Nanobody swaps against a Veillonella DNA repair methyltransferase

The target is methylated-DNA--protein-cysteine methyltransferase from an unclassified Veillonella, possibly one domain of it.

Target sequence: MSIIYTTYESPLGTLTLYATASALVGLTFPTQSVNFQEPVVIDKTISSPILQQTIQWLDQYFVGQVPTMMIPLAPQGTTFQQKVWSQLQHIPYGTSLTYGELSQRVFNSPIPKGAQAIGSAVGANPISLIIPCHRVLGKGKALTGYTGGLSIKRALLSIENISFVDK

The binder is a nanobody, starting from: QVQLVETGGGLVQPGGSLRLSCTASGFNFKIYKMNWVRQAPGKGLEWLSGIYGLIDTTYYADSVKGRFTISRDNAKNTLYLQMNSLQPDDTAVYFCARTRLGRDPDDFDYWGQGTQVTVSS

Predicted structure:
Amino acid sequence: MSIIYTTYESPLGTLTLYATASALVGLTFPTQSVNFQEPVVIDKTISSPILQQTIQWLDQYFVGQVPTMMIPLAPQGTTFQQKVWSQLQHIPYGTSLTYGELSQRVFNSPIPKGAQAIGSAVGANPISLIIPCHRVLGKGKALTGYTGGLSIKRALLSIENISFVDK
Amino acid sequence: QVQLVETGGGLVQPGGSLRLSCTASGFNFKIYKMNWVRQAPGKGLEWLSGIYGLIDTTYYADSVKGRFTISRDNAKNTLYLQMNSLQPDDTAVYFCARTRLGRDPDDFDYWGQGTQVTVSS
Repeated sequence: MSIIYTTYESPLGTLTLYATASALVGLTFPTQSVNFQEPVVIDKTISSPILQQTIQWLDQYFVGQVPTMMIPLAPQGTTFQQKVWSQLQHIPYGTSLTYGELSQRVFNSPIPKGAQAIGSAVGANPISLIIPCHRVLGKGKALTGYTGGLSIKRALLSIENISFVDK
Repeated sequence: QVQLVETGGGLVQPGGSLRLSCTASGFNFKIYKMNWVRQAPGKGLEWLSGIYGLIDTTYYADSVKGRFTISRDNAKNTLYLQMNSLQPDDTAVYFCARTRLGRDPDDFDYWGQGTQVTVSS
């Protein structure tokens, strides 16, 4: 099976979108990369329904709307990463969690656990933006690291009107 | 209605400087990549520089790197081109152009009328 890709010119630079026949498997900012075992082929005509739906989602998002498209997602990763990314998907547009709150959800625990493992899994998110790792903040809503870079995270939080403390 | 209006062109001596402005209206300026493109007499269009709306990434054609600086003020809906060390072969009509969201980084969907820059003694 091959992975097809196209690019999207966004306010935050050229994004790259990767899909199989059935699901989106990657969305990267210019400063990110993703490695696939499968062959990766350009979709010059945007024939993929998955890529078309993703483009429509991005069109809505960048004009400040809450996107309405339901995009099938199949991020590649470990069982633990998949669990973290599943919890990220439940963070609503315009809201945020701390890493501690995310940990509590992932482990179904009243006490935060595994801070390094949680941070590592959040940073390994292969479908940026749509799996909303930018909505995770440090303690006290502190703006903390983002694999795509802090300037991109700051812009995404501003688009969604999410408050944060810039350290 | 989308409008782009360039100002700041004129006559300048070799080695001189000039600052072009492009005022945008009728669209959400900050979300669009903006560009400067020129057309010298008897020549085709030459892309010079581009700047993204929400990140501070800029790009330059080799012909103008180090001499020209693109910038923008999203609060004023204005794009700028600072041109230094101007030479006679910089004589052209200068256009601002908007990149369409989504598909192709070279897909410019709206253009200004252009402003004439003439470099001569």

The site takes in the target's strand and loop from T7 to T14, along with loop residue I46 and helix residues such as I55, D59, F62 and I159. Numbering is sequential along each chain, with no antibody scheme, and swaps always refer to the binder. All structures and binding changes here are computational predictions, not observations.

Round 1 tries I31->G in CDR1 and Y52->R in CDR2. Predicted affinity falls sharply. In the starting baseline, I31 rests on target P11 and V63, and Y52 hydrogen bonds to target E9 and T14. The variant cannot be placed reliably, perhaps because two loops lose packing surface at once.

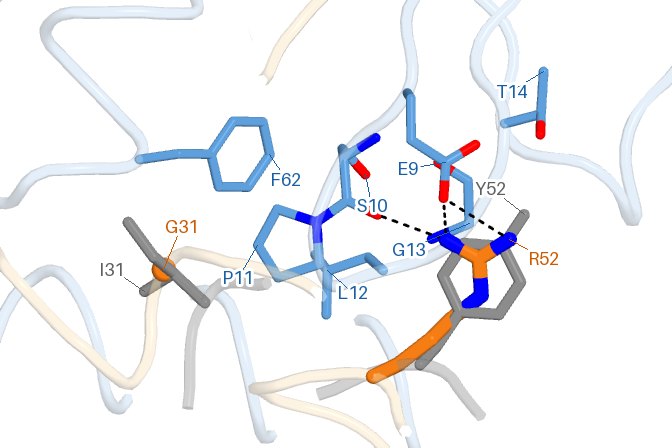
Y52->R and I31->G near target E9, P11 and T14, with old side chains gray, new ones orange and target residues blue. Here and below, any dashes link polar atoms that lie close in one sampled model; some don't hold up in repeat predictions, and the text doesn't count them.

Round 2 pairs I55->Q in CDR2 with G102->F in CDR3, and is predicted to impair binding severely. Binder I55 lies against target L12, while G102 makes a backbone hydrogen bond with target E9. No dependable pose remains. Either a polar amide beside leucine or a ring replacing glycine could be responsible.

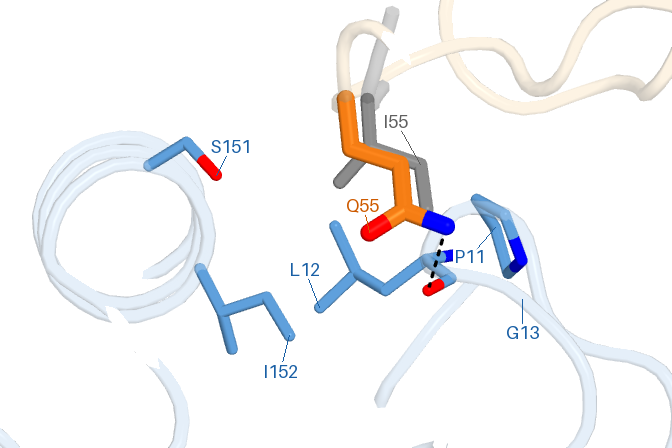
I55->Q near target L12, G13 and I152.

Round 3 makes L101->G and P105->R, and predicted affinity holds about level. Glycine gives up leucine's contact with target P11, arginine meets target E9 as proline did, and binder K33 gains a salt bridge to that glutamate. Loss and gain may cancel. The baseline stays.

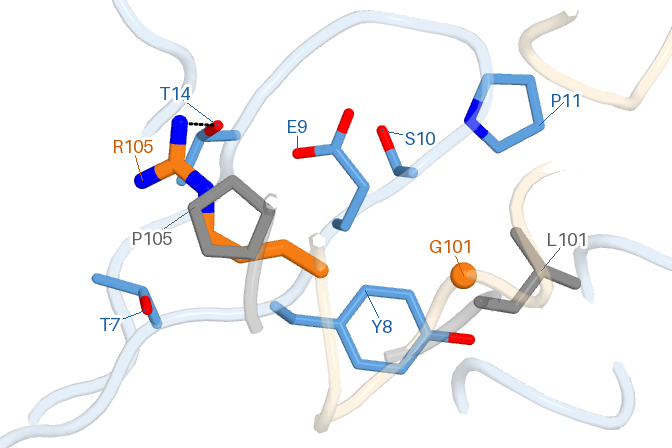
P105->R and L101->G near target E9 and P11.

Round 4 introduces L54->W and I55->F. Predicted affinity falls. Both original side chains touch target L12, and L54 also reaches target I159 and bonds to the backbone of target P11. The variant's placement is uncertain, so crowding by two adjacent rings is only a possible explanation.

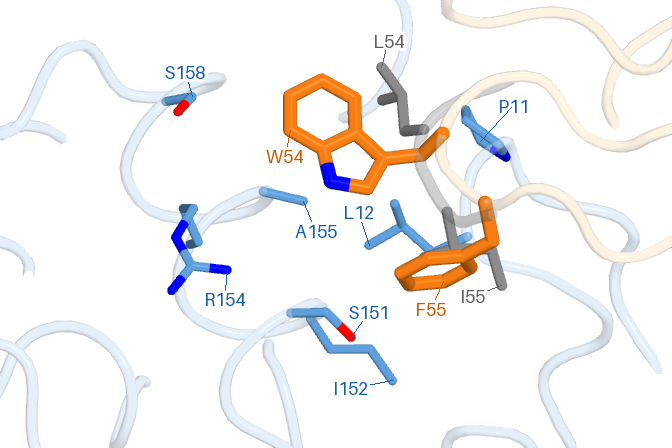
L54->W and I55->F near target P11, L12 and A155.

Round 5, I31->W with T57->A, is predicted to improve binding. Tryptophan keeps the contact with target P11 and trades target V63 for F62 and I159. Binder Y52 also gains contact with target P11, and binder L101 with target S10. Position 57 has no lasting contact either way, so the broad indole on a hydrophobic patch is the likelier cause, though neither swap is tested alone. Both enter the baseline.

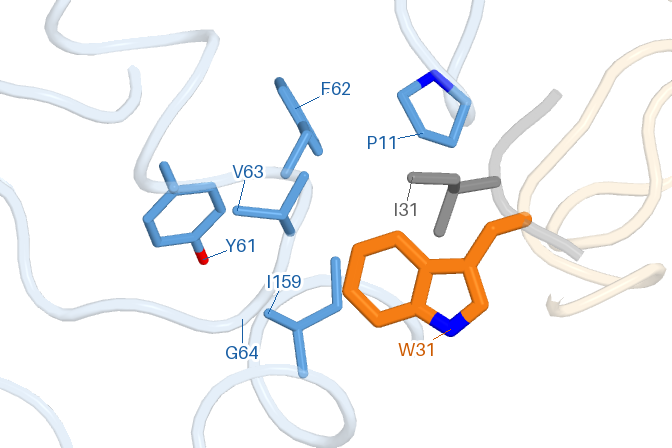
I31->W near target P11, F62 and I159.

Round 6 tests W31->M and I55->T, and predicted affinity falls. Methionine reaches the same target residues as tryptophan, while threonine keeps target L12 but loses target I152. Smaller nonpolar surfaces may cost more than the new hydrogen bonds from binder Y52 and L54 return.

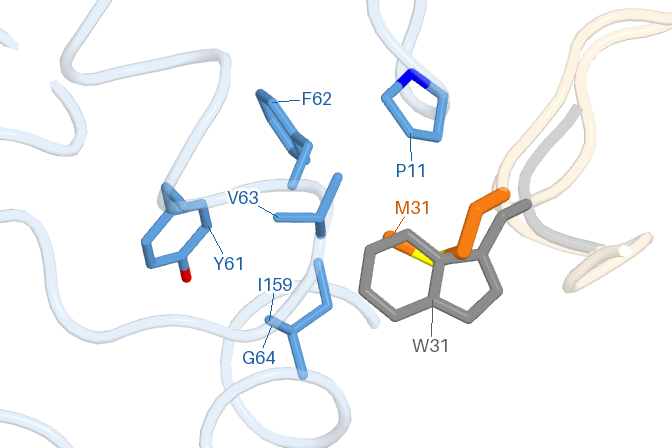
W31->M near target P11, F62 and I159.

Round 7 combines Y52->G and L101->Y, leaving predicted affinity essentially unchanged. Glycine drops the hydrogen bond to target E9 and the packing along target E9, P11 and G13. The new tyrosine keeps leucine's contacts with target S10 and P11 and adds E9, so one ring may compensate for the other. Neither swap is kept.

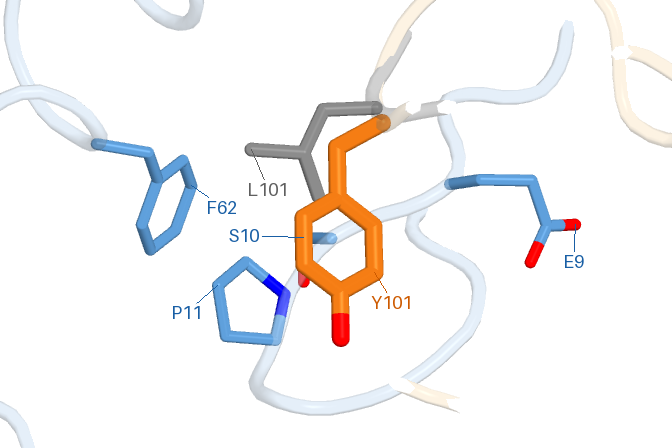
L101->Y near target E9, S10 and P11.

Round 8 brings Y52->N and P105->Y. The pair is predicted to impair binding greatly, and yields no trustworthy pose. Asparagine probably cannot cover the target loop around G13 as the ring did. P105 only grazes target E9 and T14, but might help shape CDR3.

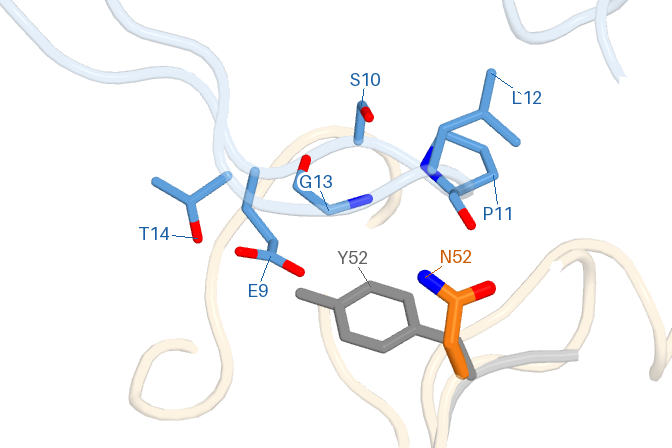
Y52->N, laid onto the earlier design's pose, near target E9, P11 and G13.

In round 9, with G102->R and D104->K, predicted affinity falls. Arginine retains the backbone bond to target E9, leans on target Y8 and forms a salt bridge with target D59. Position 104 hardly meets the target before or after. These contacts do not explain the loss.

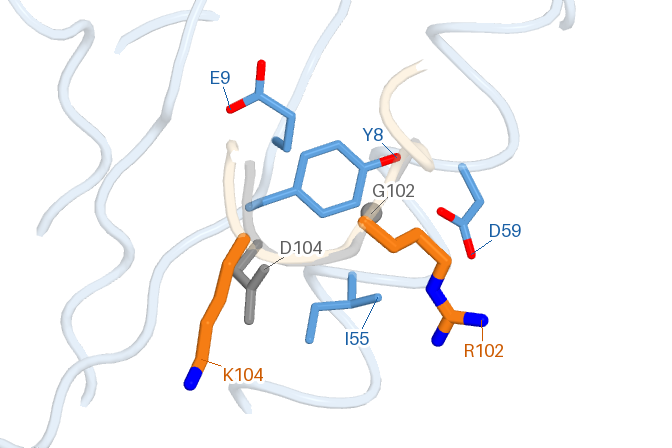
G102->R and D104->K near target Y8, E9 and D59.

Round 10 makes Y52->S and L101->F. Predicted affinity falls steeply. Serine loses the hydrogen bond to target E9 and only brushes the loop. Phenylalanine sits on target P11 and F62 without reaching E9 as the tyrosine of round 7 did, which may be why it fails to compensate.

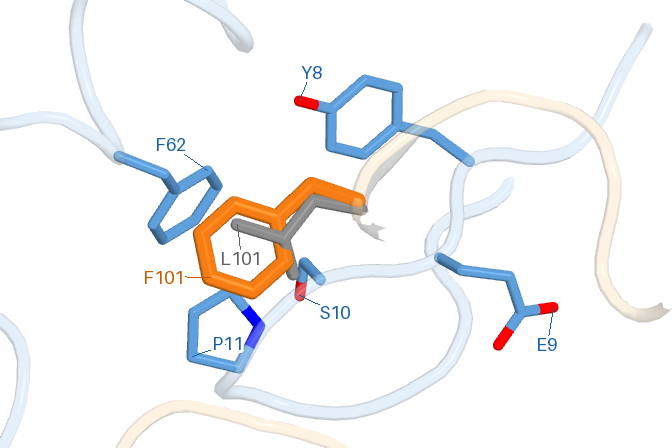
L101->F near target S10, P11 and F62.

Round 11 joins Y52->G to I55->V and is predicted to impair binding heavily. The swaps remove the ring from target G13 and shorten the side chain facing target L12 and I152, and the pose becomes unreliable. The same glycine is tolerated in round 7, so the accompanying swap appears to matter.

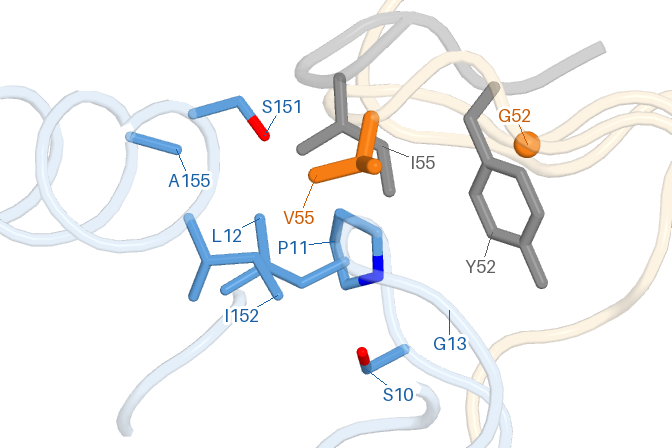
I55->V and Y52->G near target L12, G13 and I152.

Round 12 tries K33->R and Y52->R, and predicted affinity falls a long way. In the baseline, K33 skims target E9 and Y52 hydrogen bonds to it. Arginines might seem suited to that acid, yet no convincing complex emerges. Complementary charge may be a poor substitute for ring packing here.

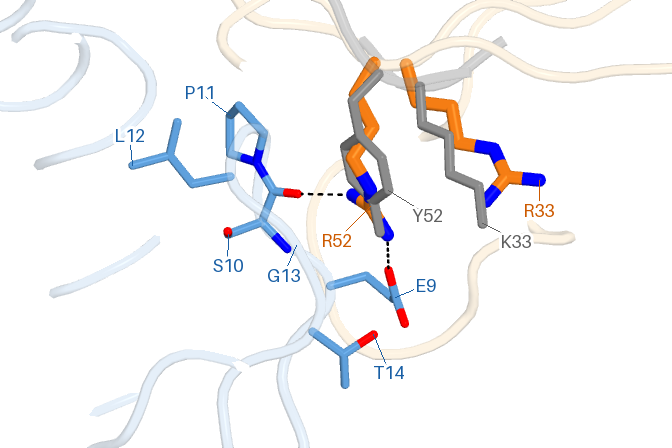
Y52->R and K33->R near target E9, G13 and T14.

Round 13 tests G102->H and P105->K. Predicted affinity falls sharply. Histidine keeps the backbone bond to target E9, touches target Y8 and hydrogen bonds to target D59, while lysine settles against target E9. As in round 9, added contacts accompany a loss, so the cost may lie in a CDR3 shape that favors glycine or proline.

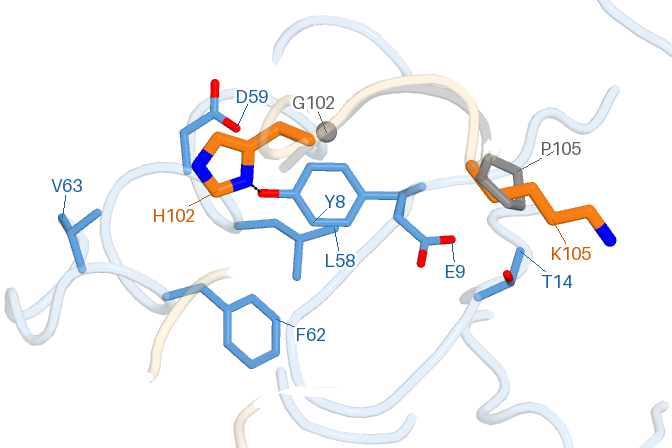
G102->H and P105->K near target Y8, E9 and D59.

Round 14 introduces L54->M and L101->I, and predicted affinity rises. Methionine holds target P11 and L12 and extends to target I159. Isoleucine stays on target P11 and exchanges target S10 for Y8. Both remain nonpolar, which suggests a better fit of shape from one or both. They join the baseline.

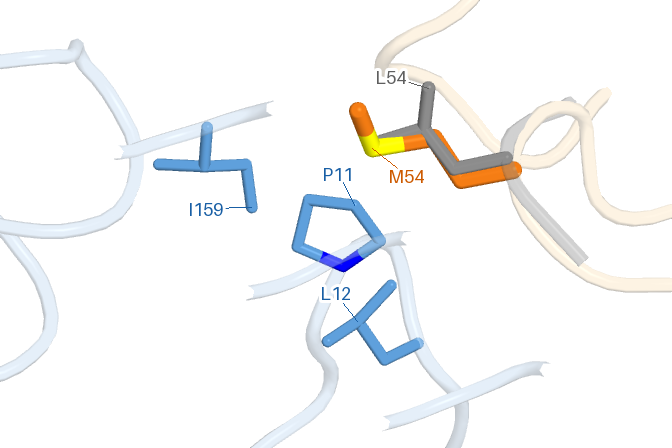
L54->M near target P11, L12 and I159.

Round 15, W31->Y with G102->F, is predicted to impair binding severely. W31 now spans target F62, V63 and I159, and G102 still pairs with the backbone of target E9. The variant has no reliable placement. Tyrosine may cover the patch less well, but F102 is also present when the pose is lost in round 2.

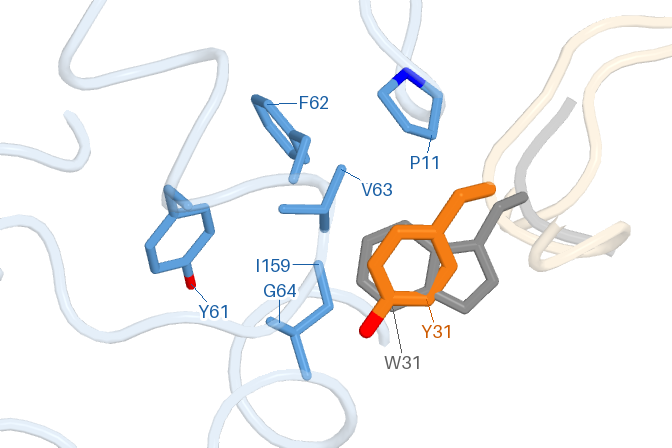
W31->Y near target F62, V63 and I159.

Round 16 makes R100->L and R103->S. Predicted affinity falls greatly. Position 100 only grazes target E9 in either form. R103 lies across target I46 and I55, whereas serine just brushes target Y8. Losing that hydrophobic contact is a plausible cause, though two positive charges also disappear.

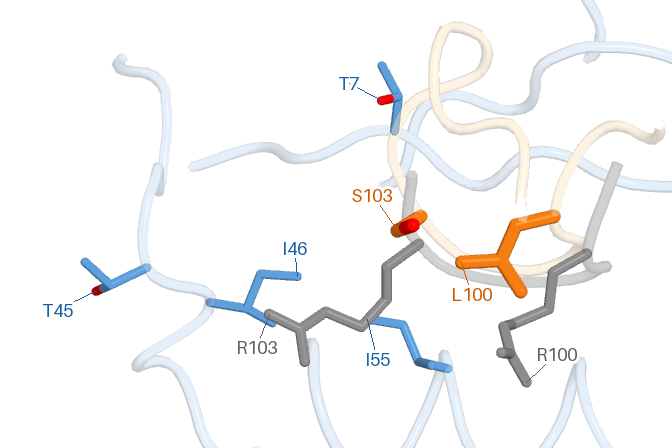
R103->S and R100->L near target I46 and I55.

With I101->G and P105->R in round 17, predicted affinity falls. Glycine abandons target Y8 and P11, and although arginine contacts target E9, binder T99 no longer does. The same replacements are neutral in round 3. Here there may be more packing to lose, and binder K33 gains no salt bridge.

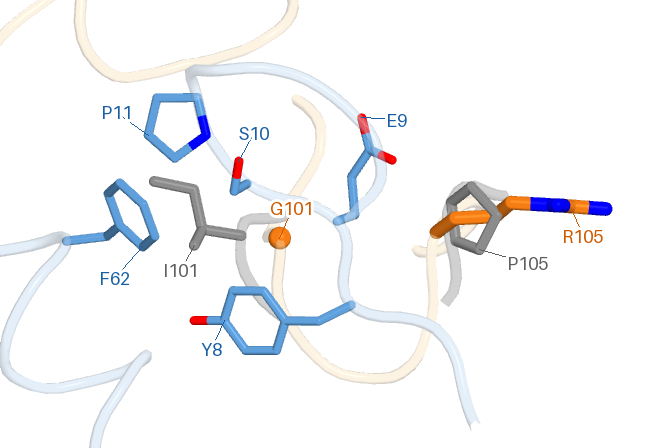
I101->G and P105->R near target Y8, E9 and P11.

Round 18 pairs Y52->F with R103->Y and is predicted to improve binding. Phenylalanine loses the hydrogen bond to target E9 and keeps only target G13, while binder K33 forms a salt bridge to E9. Tyrosine takes over arginine's place on target I46 and I55, where a ring may suit the nonpolar surface better. The gain comes despite binder W31 leaving target V63 and binder M54 leaving target I159, and cannot be assigned to either swap. Both are kept.

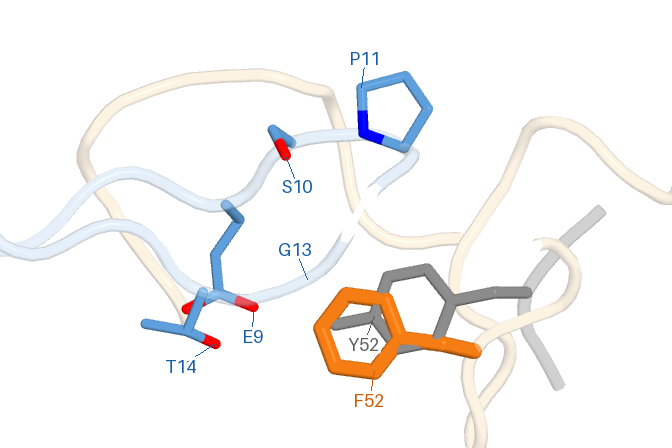
Y52->F near target E9, P11 and G13.

The best design is this last baseline, carrying I31->W, Y52->F, L54->M, T57->A, L101->I and R103->Y. Its predicted affinity is far above that of the start, and its interface is modelled with confidence.

Final sequence: QVQLVETGGGLVQPGGSLRLSCTASGFNFKWYKMNWVRQAPGKGLEWLSGIFGMIDATYYADSVKGRFTISRDNAKNTLYLQMNSLQPDDTAVYFCARTRIGYDPDDFDYWGQGTQVTVSS

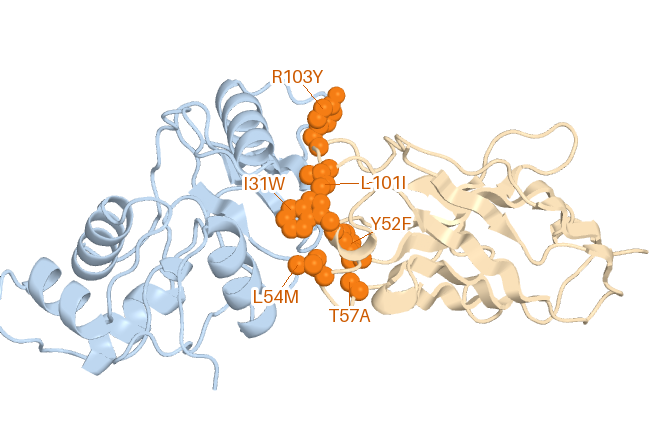
The whole final complex, with the target pale blue, the binder pale orange and side chains that differ from the start as orange spheres.

For this target, the predictions favor nonpolar packing around its P11 to G13 loop. On the binder, that means tryptophan at 31 against target P11, F62 and I159, a ring at 52 over target G13, and methionine at 54 and isoleucine at 55 against target L12. In CDR3, they favor isoleucine at 101 on target Y8 and P11, and tyrosine at 103 on target I46 and I55. Target E9 is the polar anchor, taking a salt bridge from binder K33 and a backbone hydrogen bond from binder G102.

Because the swaps come in pairs, the cautions for single binder positions are inferences. The predictions disfavor large side chains at 102 even when they add contacts, paired aromatics at 54 and 55, polar residues at 55, a short side chain at 103, and removing the ring at 52 without compensation nearby.